A protein surface that mixes exposed hydrophobic side chains with polar and charged ones poses a double problem: a binder has to cover the former without leaving the latter buried and unpaired. Here the surface belonged to a ribbon-helix-helix domain-containing protein from Alphaproteobacteria, and the binder was a nanobody. All structures and binding effects were computed, and none was tested by experiment.

Target sequence: MPGPVKRSVMIAGHSTSISLEPPFWDALVAAARAEDIPLNALVAQIDADRVLDPDPPNLASAIRVWLFERACRSQ

Starting nanobody: QLQLVESGGGLVQAGGSMRLSCAASGSSSNYVMGWHRQAPGKQRELVAAISSGGTDDDDSVKGRFTISRDNTKNTVYLQMNSLKVEDTAVYYCARLDFPPGFKAYWGQGTQVTVSS

Computed backbone of the complex, before any changes:
């Protein structure tokens, strides 16, 4: 499994750095494409849900869990 | 071949504690694993998940359940404290499989029954 790769995404006018392993990144891009929305819009949705937690996980972790739950739903 | 082996379920009195275990076979180094539960007549819901970058307890329970991982055993645990009758459900371990499918794999489930 390749290690995390740092990439930047614009969220609400701010450049946000996300460290994700390539397979997770590819799945995130594919999910945005499947939902017919821009990647940064999908990340913003995940981030908005993340910060509702009084003890939020970091954004990369929230993305991995979001992808996990999405995969679980399609089973 | 990937297999998930759940253990630790059973009968417990309300207010009690129980620890579930999920051991994954095969060589997997970076993954998301977690627990879902399905109560009678309800949809399956996420309880807790853990990834290489951290844990996500937000979807689970308000400070009562803790997910942890033992990397040396490729095993994930769900520590359940202050159990309530409402926690009665079949608990399923799940793991996200990496490419090509990016699919979730499920264990067989373990029954947790909380009696008052």
């Amino acid at each position: 499994m390749p290690g995390p790769v740092k990439r930047s995404v614009m969220i609400a006018g701010h450049s946000t750095s996300i460290s994700l392993e390539p397979p997770f990144w590819d799945a995130l891009v594919a999910a945005a494409r499947a939902e017919d929305i821009p990647l940064n819009a999908l990340v913003a949705q995940i981030d908005a849900d993340r910060v509702l937690d009084p003890d939020p996980p970091n954004l990369a972790s929230a993305i991995r869990v979001w992808l996990f739950e999405r995969a679980c739903r399609s089973q | 071949q990937l297999q998930l082996v759940e253990s630790g379920g059973g009968l417990v009195q309300a207010g009690g504690s129980m620890r579930l275990s999920c051991a994954a076979s095969g060589s997997s180094s970076n993954y998301v694993m977690g627990w879902h539960r399905q109560a009678p007549g309800k949809q399956r819901e996420l309880v807790a998940a853990i990834s290489s970058g951290g844990t996500d307890d937000d979807d689970s329970v308000k400070g009562r359940f803790t997910i942890s991982r033992d990397n040396t055993k490729n095993t994930v645990y769900l520590q359940m404290n202050s159990l309530k009758v409402e926690d009665t459900a079949v608990y399923y371990c799940a793991r996200l499989d990496f490419p090509p499918g990016f699919k979730a794999y499920w264990g067989q489930g373990t029954q947790v029954t909380v009696s008052s």

Residues were numbered sequentially along each chain, not by an antibody scheme. Each variant was made from the working design, the best one up to that point.

D56L, in CDR2, outperformed the starting nanobody in silico and became the working design. The start had no reliable placement on the target, whereas Leu56 rested against target Val65. A leucine probably suited that nonpolar neighbor better than a carboxylate, which is costly to strip of water.

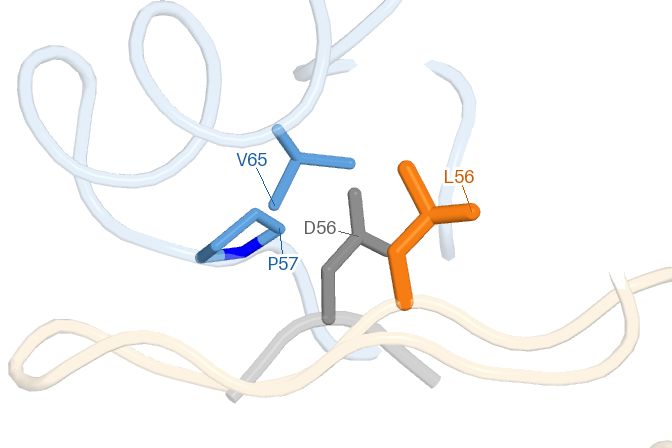
D56L near target Pro57 and Val65, with the old side chain gray, the new one orange and target residues blue. These views use one predicted model apiece and draw its polar contacts as dashes; the text goes by what most predictions agree on, which may be fewer bonds.

With L96D, in CDR3, computed binding fell sharply. Leu96 had lain against target Phe24 and Phe68, and the aspartate variant could not be placed with confidence. Putting a charge against two aromatic rings was the likely cause.

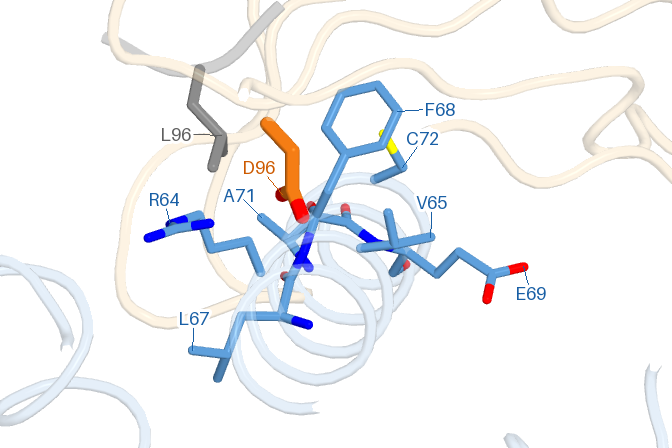
L96D overlaid on the earlier pose, near target Leu67, Phe68 and Ala71.

S51D, in CDR2, scored above the working design and was kept. Ser51 had hydrogen-bonded to target Ser61 and Arg64. Asp51 retained the bond to Ser61 and formed a salt bridge with Arg64, a pairing that apparently outweighed some lost packing on target Val65, Phe68 and Cys72. Binder Trp106 also reached target Gln75.

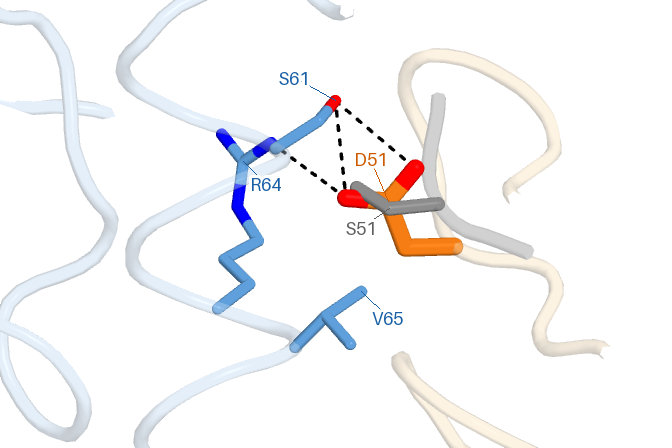
S51D with target Ser61, Arg64 and Val65.

The CDR3 substitution A94R underperformed in silico by a wide margin. Ala94 had sat against target Phe68, and with arginine there no dependable complex emerged. The position probably lacked room for a long, charged side chain.

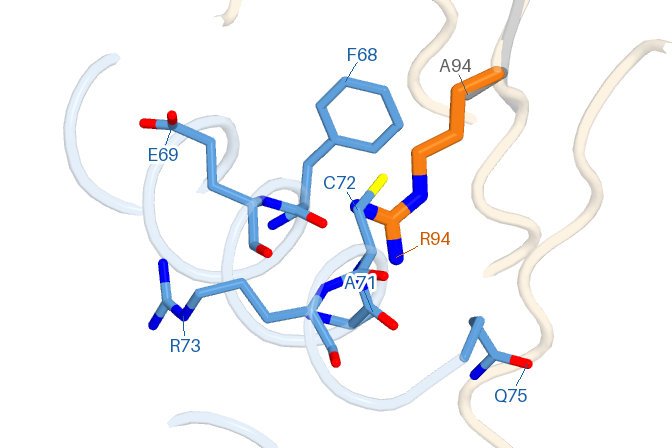
A94R overlaid on the earlier pose, near target Phe68, Glu69 and Cys72.

A variant combining G53S, F98W and A104Y scored far below the working design. Gly53 had only grazed target Asn58, Ser61 and Arg64, while Phe98 had covered target Met1, Pro23 and Phe24, and Ala104 had met target Ala71 and Cys72. The variant had no well-defined binding mode. The larger rings may have crowded the interface, but no substitution could be singled out.

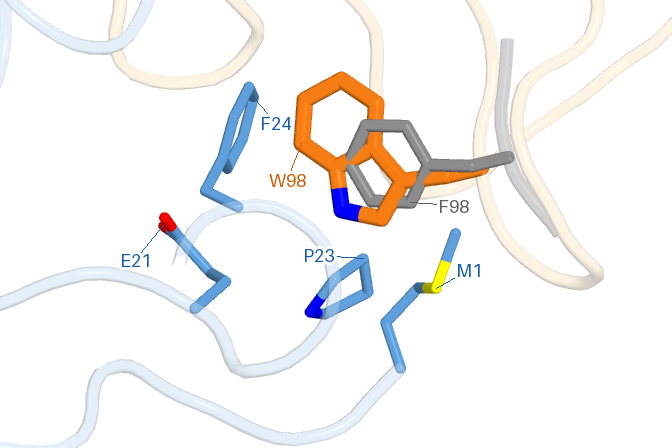
F98W overlaid on the earlier pose, near target Met1, Glu21, Pro23 and Phe24.

Together, S29H, Y31F and A94L sent computed binding far down. Ser29 had made no lasting contact, Tyr31 had touched target Met1 and Phe24, and Ala94 had faced target Phe68. Again the model gave no trustworthy placement. As with A94R, excess bulk at position 94 was a plausible cause, although the two CDR1 substitutions could have contributed.

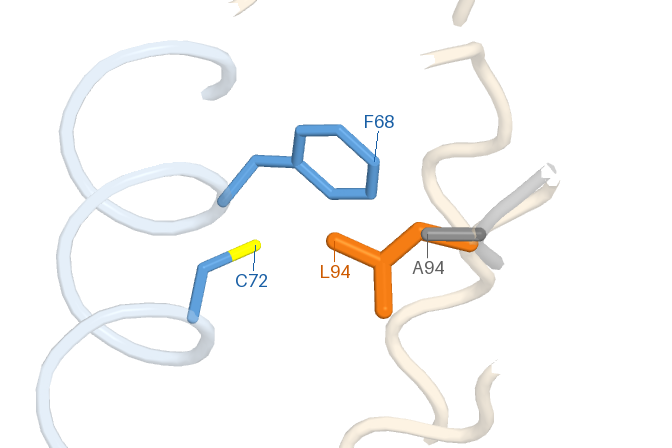
A94L with target Phe68 and Cys72.

L56F scored about level with the working design, so leucine stayed. Both side chains contacted target Val65, suggesting that an aromatic ring offered little beyond the nonpolar surface already there. Elsewhere, binder Tyr31 parted from target Met1 and Phe24, and binder Trp106 from target Gln75.

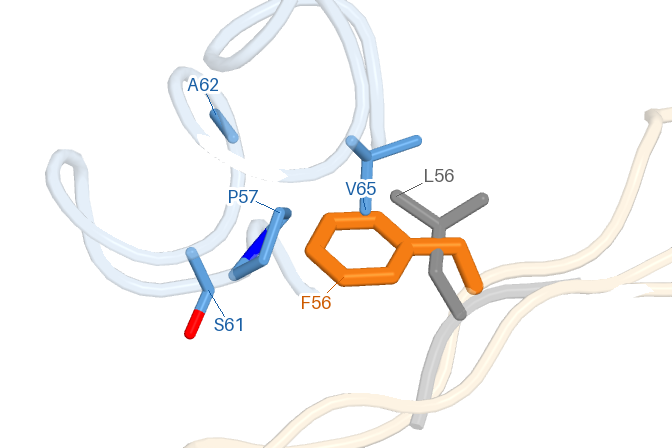
L56F with target Pro57, Ser61, Ala62 and Val65.

The combination of D51A, F98Y and A104L underperformed in silico. Ala51 still touched target Arg64 but lacked the salt bridge and the hydrogen bond to target Ser61. Tyr98 added a hydrogen bond to target Glu21, Leu104 extended to target Phe68 and Gln75, and other packing was both gained and lost. The missing aspartate may have outweighed the additions, though its effect was not isolated.

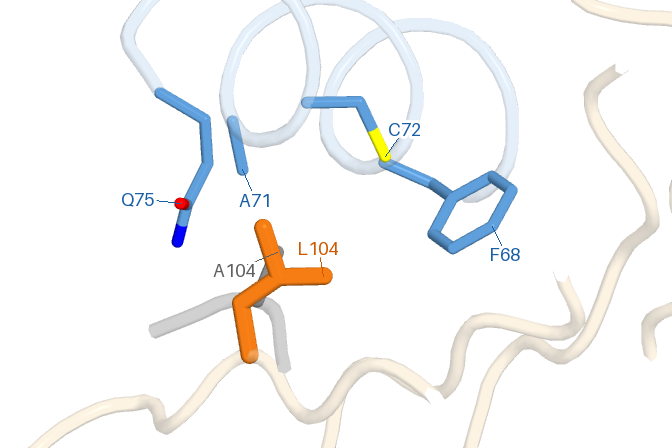
A104L with target Phe68, Ala71, Cys72 and Gln75.

P99V, in CDR3, left computed binding essentially unchanged and was not adopted. Neither proline nor valine engaged the target consistently, as would be expected of a peripheral position.

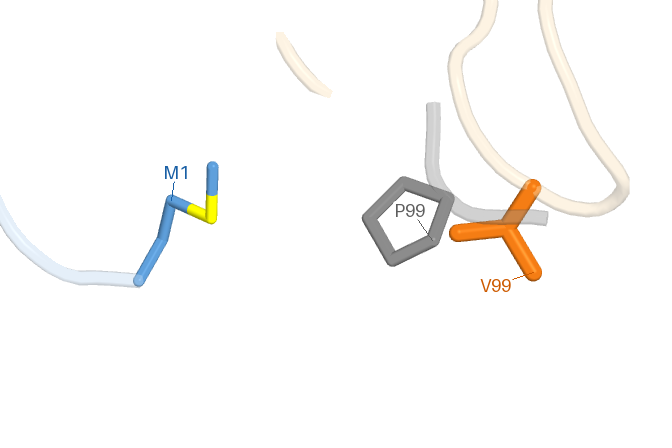
P99V with target Met1.

A variant carrying Y31R, A94R and R95W scored far below the working design. Tyr31 had contacted target Met1 and Phe24, Ala94 had rested on target Phe68, and Arg95 had just brushed that same ring. The new arrangement could not be predicted reliably. A94R alone had done the same, so little could be learned about its companions.

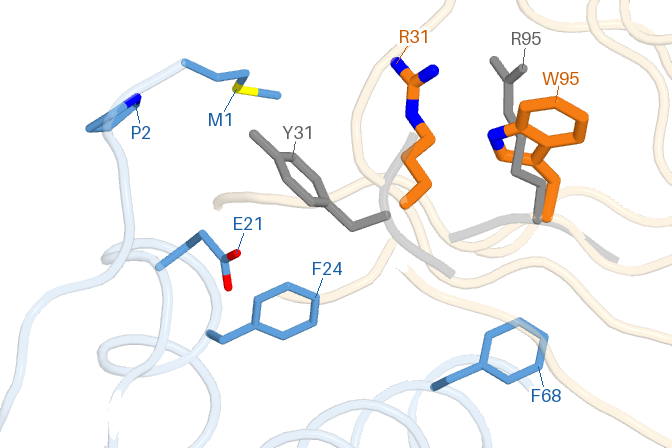
Y31R and R95W overlaid on the earlier pose, near target Met1, Phe24 and Phe68.

Pairing Y31I with V32D in CDR1 lowered computed binding steeply. Ile31 lost the tyrosine's hold on target Met1 and Phe24. Val32 had nestled among target Phe24, Arg64 and Phe68, but Asp32 kept only Phe24 and formed no salt bridge with the arginine. The result resembled L96D and suggested a penalty for charge beside the aromatic rings, although either substitution could have been responsible.

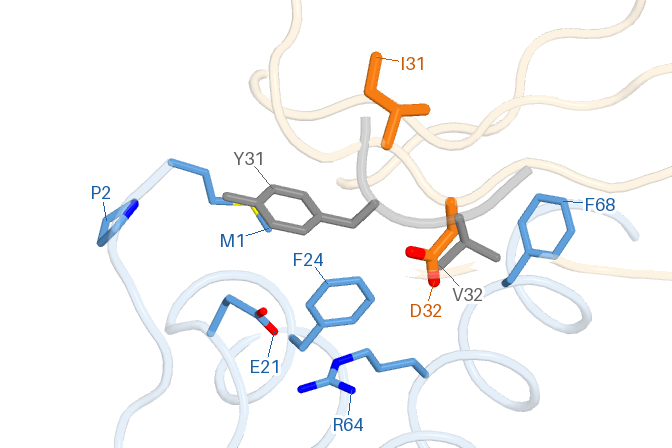
V32D and Y31I with target Met1, Phe24, Arg64 and Phe68.

P99I performed about the same as the working design in silico, and proline was retained. Like the proline and valine before it, the isoleucine found no steady partner on the target.

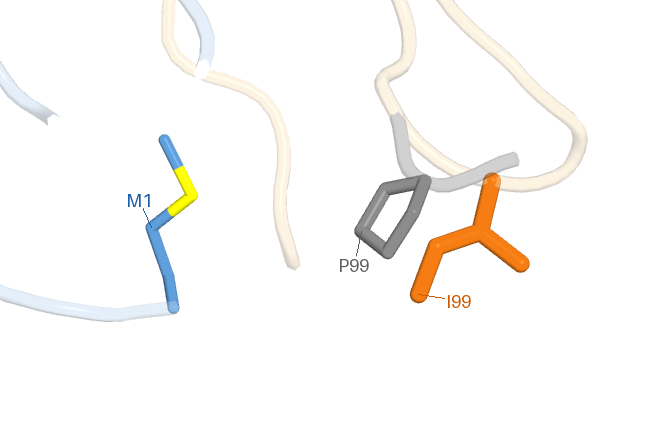
P99I with target Met1.

With G53S, F98V and A104I, computed binding went up, and all three were carried forward. Where glycine had hardly made contact, Ser53 hydrogen-bonded to target Asn58 and Ser61. Val98 preserved the phenylalanine's contacts with target Met1, Pro23 and Phe24. Ile104 kept those of alanine, added target Phe68 and Gln75, and made a backbone hydrogen bond to the glutamine. Binder Phe102 gained a similar bond, while binder Trp106 lost its packing there.

The credit could not be divided among the three. However, G53S had also appeared alongside F98W and A104Y, so the large aromatics now seemed the likelier source of that earlier drop.

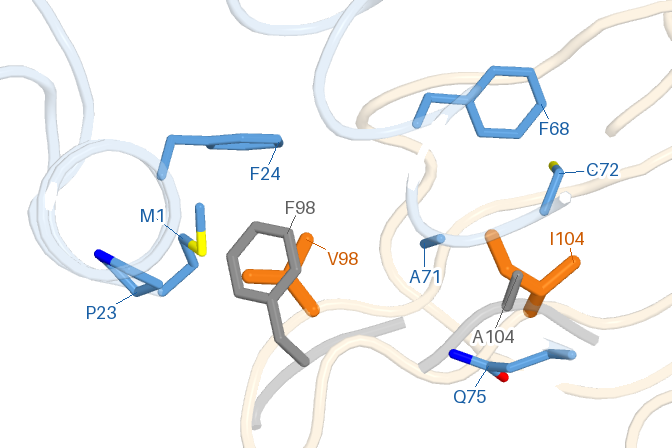
A104I and F98V with target Met1, Pro23, Phe24, Phe68, Ala71, Cys72 and Gln75.

I104L scored below the new working design. Leucine touched the same target residues as isoleucine, but the backbone hydrogen bonds from binder positions 102 and 104 to target Gln75 disappeared, and binder Leu96 came away from target Phe24. Because the two side chains are isomers, shape was the probable cause: isoleucine branches closer to the backbone and may have held CDR3 in a more suitable conformation.

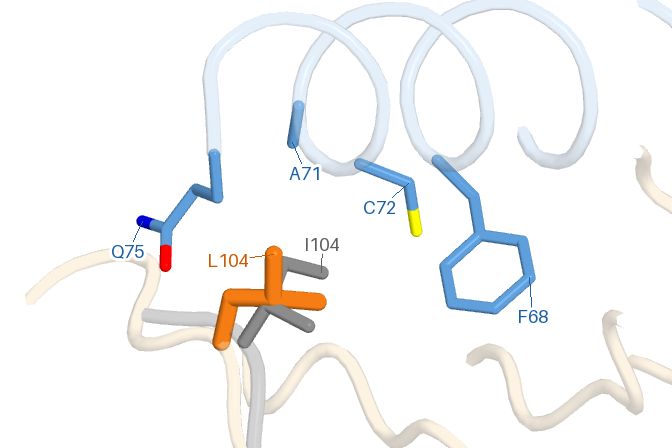
I104L with target Phe68, Ala71, Cys72 and Gln75.

D51A, V98Y and F102L jointly underperformed in silico, and heavily so. Ala51 again gave up the polar links to target Ser61 and Arg64. Tyr98 touched target Met1 and Pro23 but, unlike valine, missed Phe24. Leu102 maintained the phenylalanine's contacts with target Phe24 and Ala27 and its backbone bond to Gln75. The contacts thus pointed toward positions 51 and 98, without separating them.

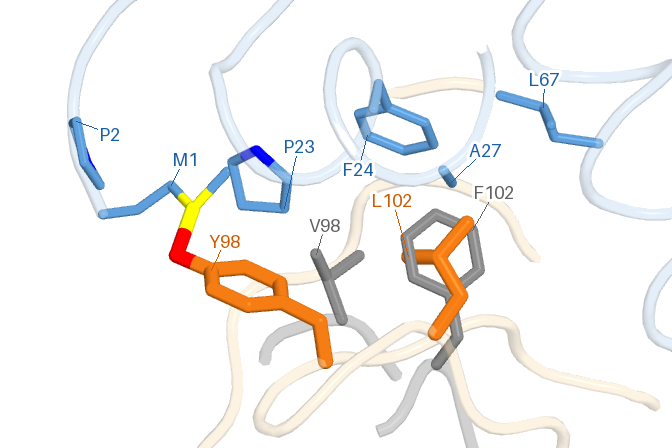
F102L and V98Y with target Met1, Pro23, Phe24, Ala27 and Leu67.

Y31I with G54A scored above the working design, and both were kept. Ile31 contacted target Phe24 but no longer Met1. Gly54 had skimmed target Ser61, and Ala54 also came lightly against target Pro57 and Asn58. These small shifts did not clearly explain the gain. They did show that Ile31 could be accommodated, making V32D the stronger suspect in the earlier CDR1 pair.

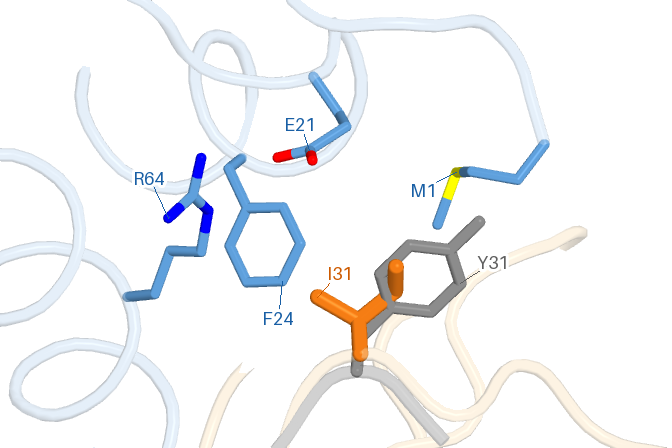
Y31I with target Met1, Glu21, Phe24 and Arg64.

That variant was the best overall. Carrying Y31I, S51D, G53S, G54A, D56L, F98V and A104I, it scored far above the start and had a confidently predicted interface.

Final nanobody: QLQLVESGGGLVQAGGSMRLSCAASGSSSNIVMGWHRQAPGKQRELVAAIDSSATLDDDSVKGRFTISRDNTKNTVYLQMNSLKVEDTAVYYCARLDVPPGFKIYWGQGTQVTVSS

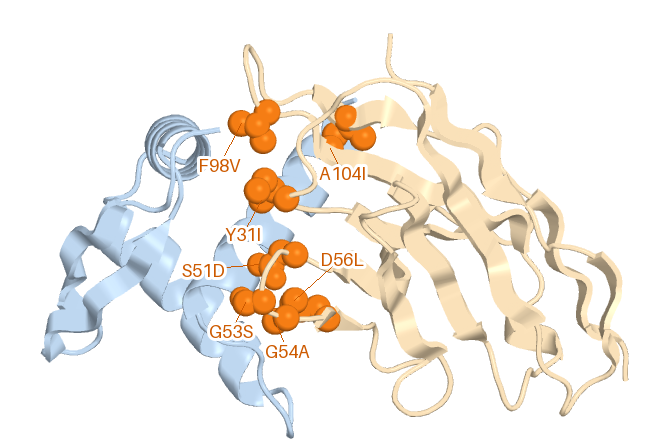
The whole final complex, with the target pale blue, the binder pale orange and side chains that differ from the start as orange spheres.

The predictions favored a binder that covered target Phe24 and Phe68 with closely fitting nonpolar side chains. Binder Val32 and Leu96 spanned both rings, supported by Ile31, Val98 and Phe102 on one side and by Ala94 and Ile104 on the other. Position 94 appeared to need a small residue, and position 104 did better with isoleucine than leucine, along with backbone hydrogen bonds to target Gln75. Against target Val65, position 56 accepted either leucine or phenylalanine. Polar residues were favored where they had partners: binder Asp51 with target Ser61 and Arg64, and binder Ser53, tested only in combination, with target Asn58 and Ser61. Position 99 was indifferent to the residues tried.

The predictions argued against charge beside the two target phenylalanines and against bulk at position 94. Less certainly, since these changes came in groups, they also disfavored removing binder Asp51, or placing tryptophan or tyrosine at position 98 or tyrosine at 104.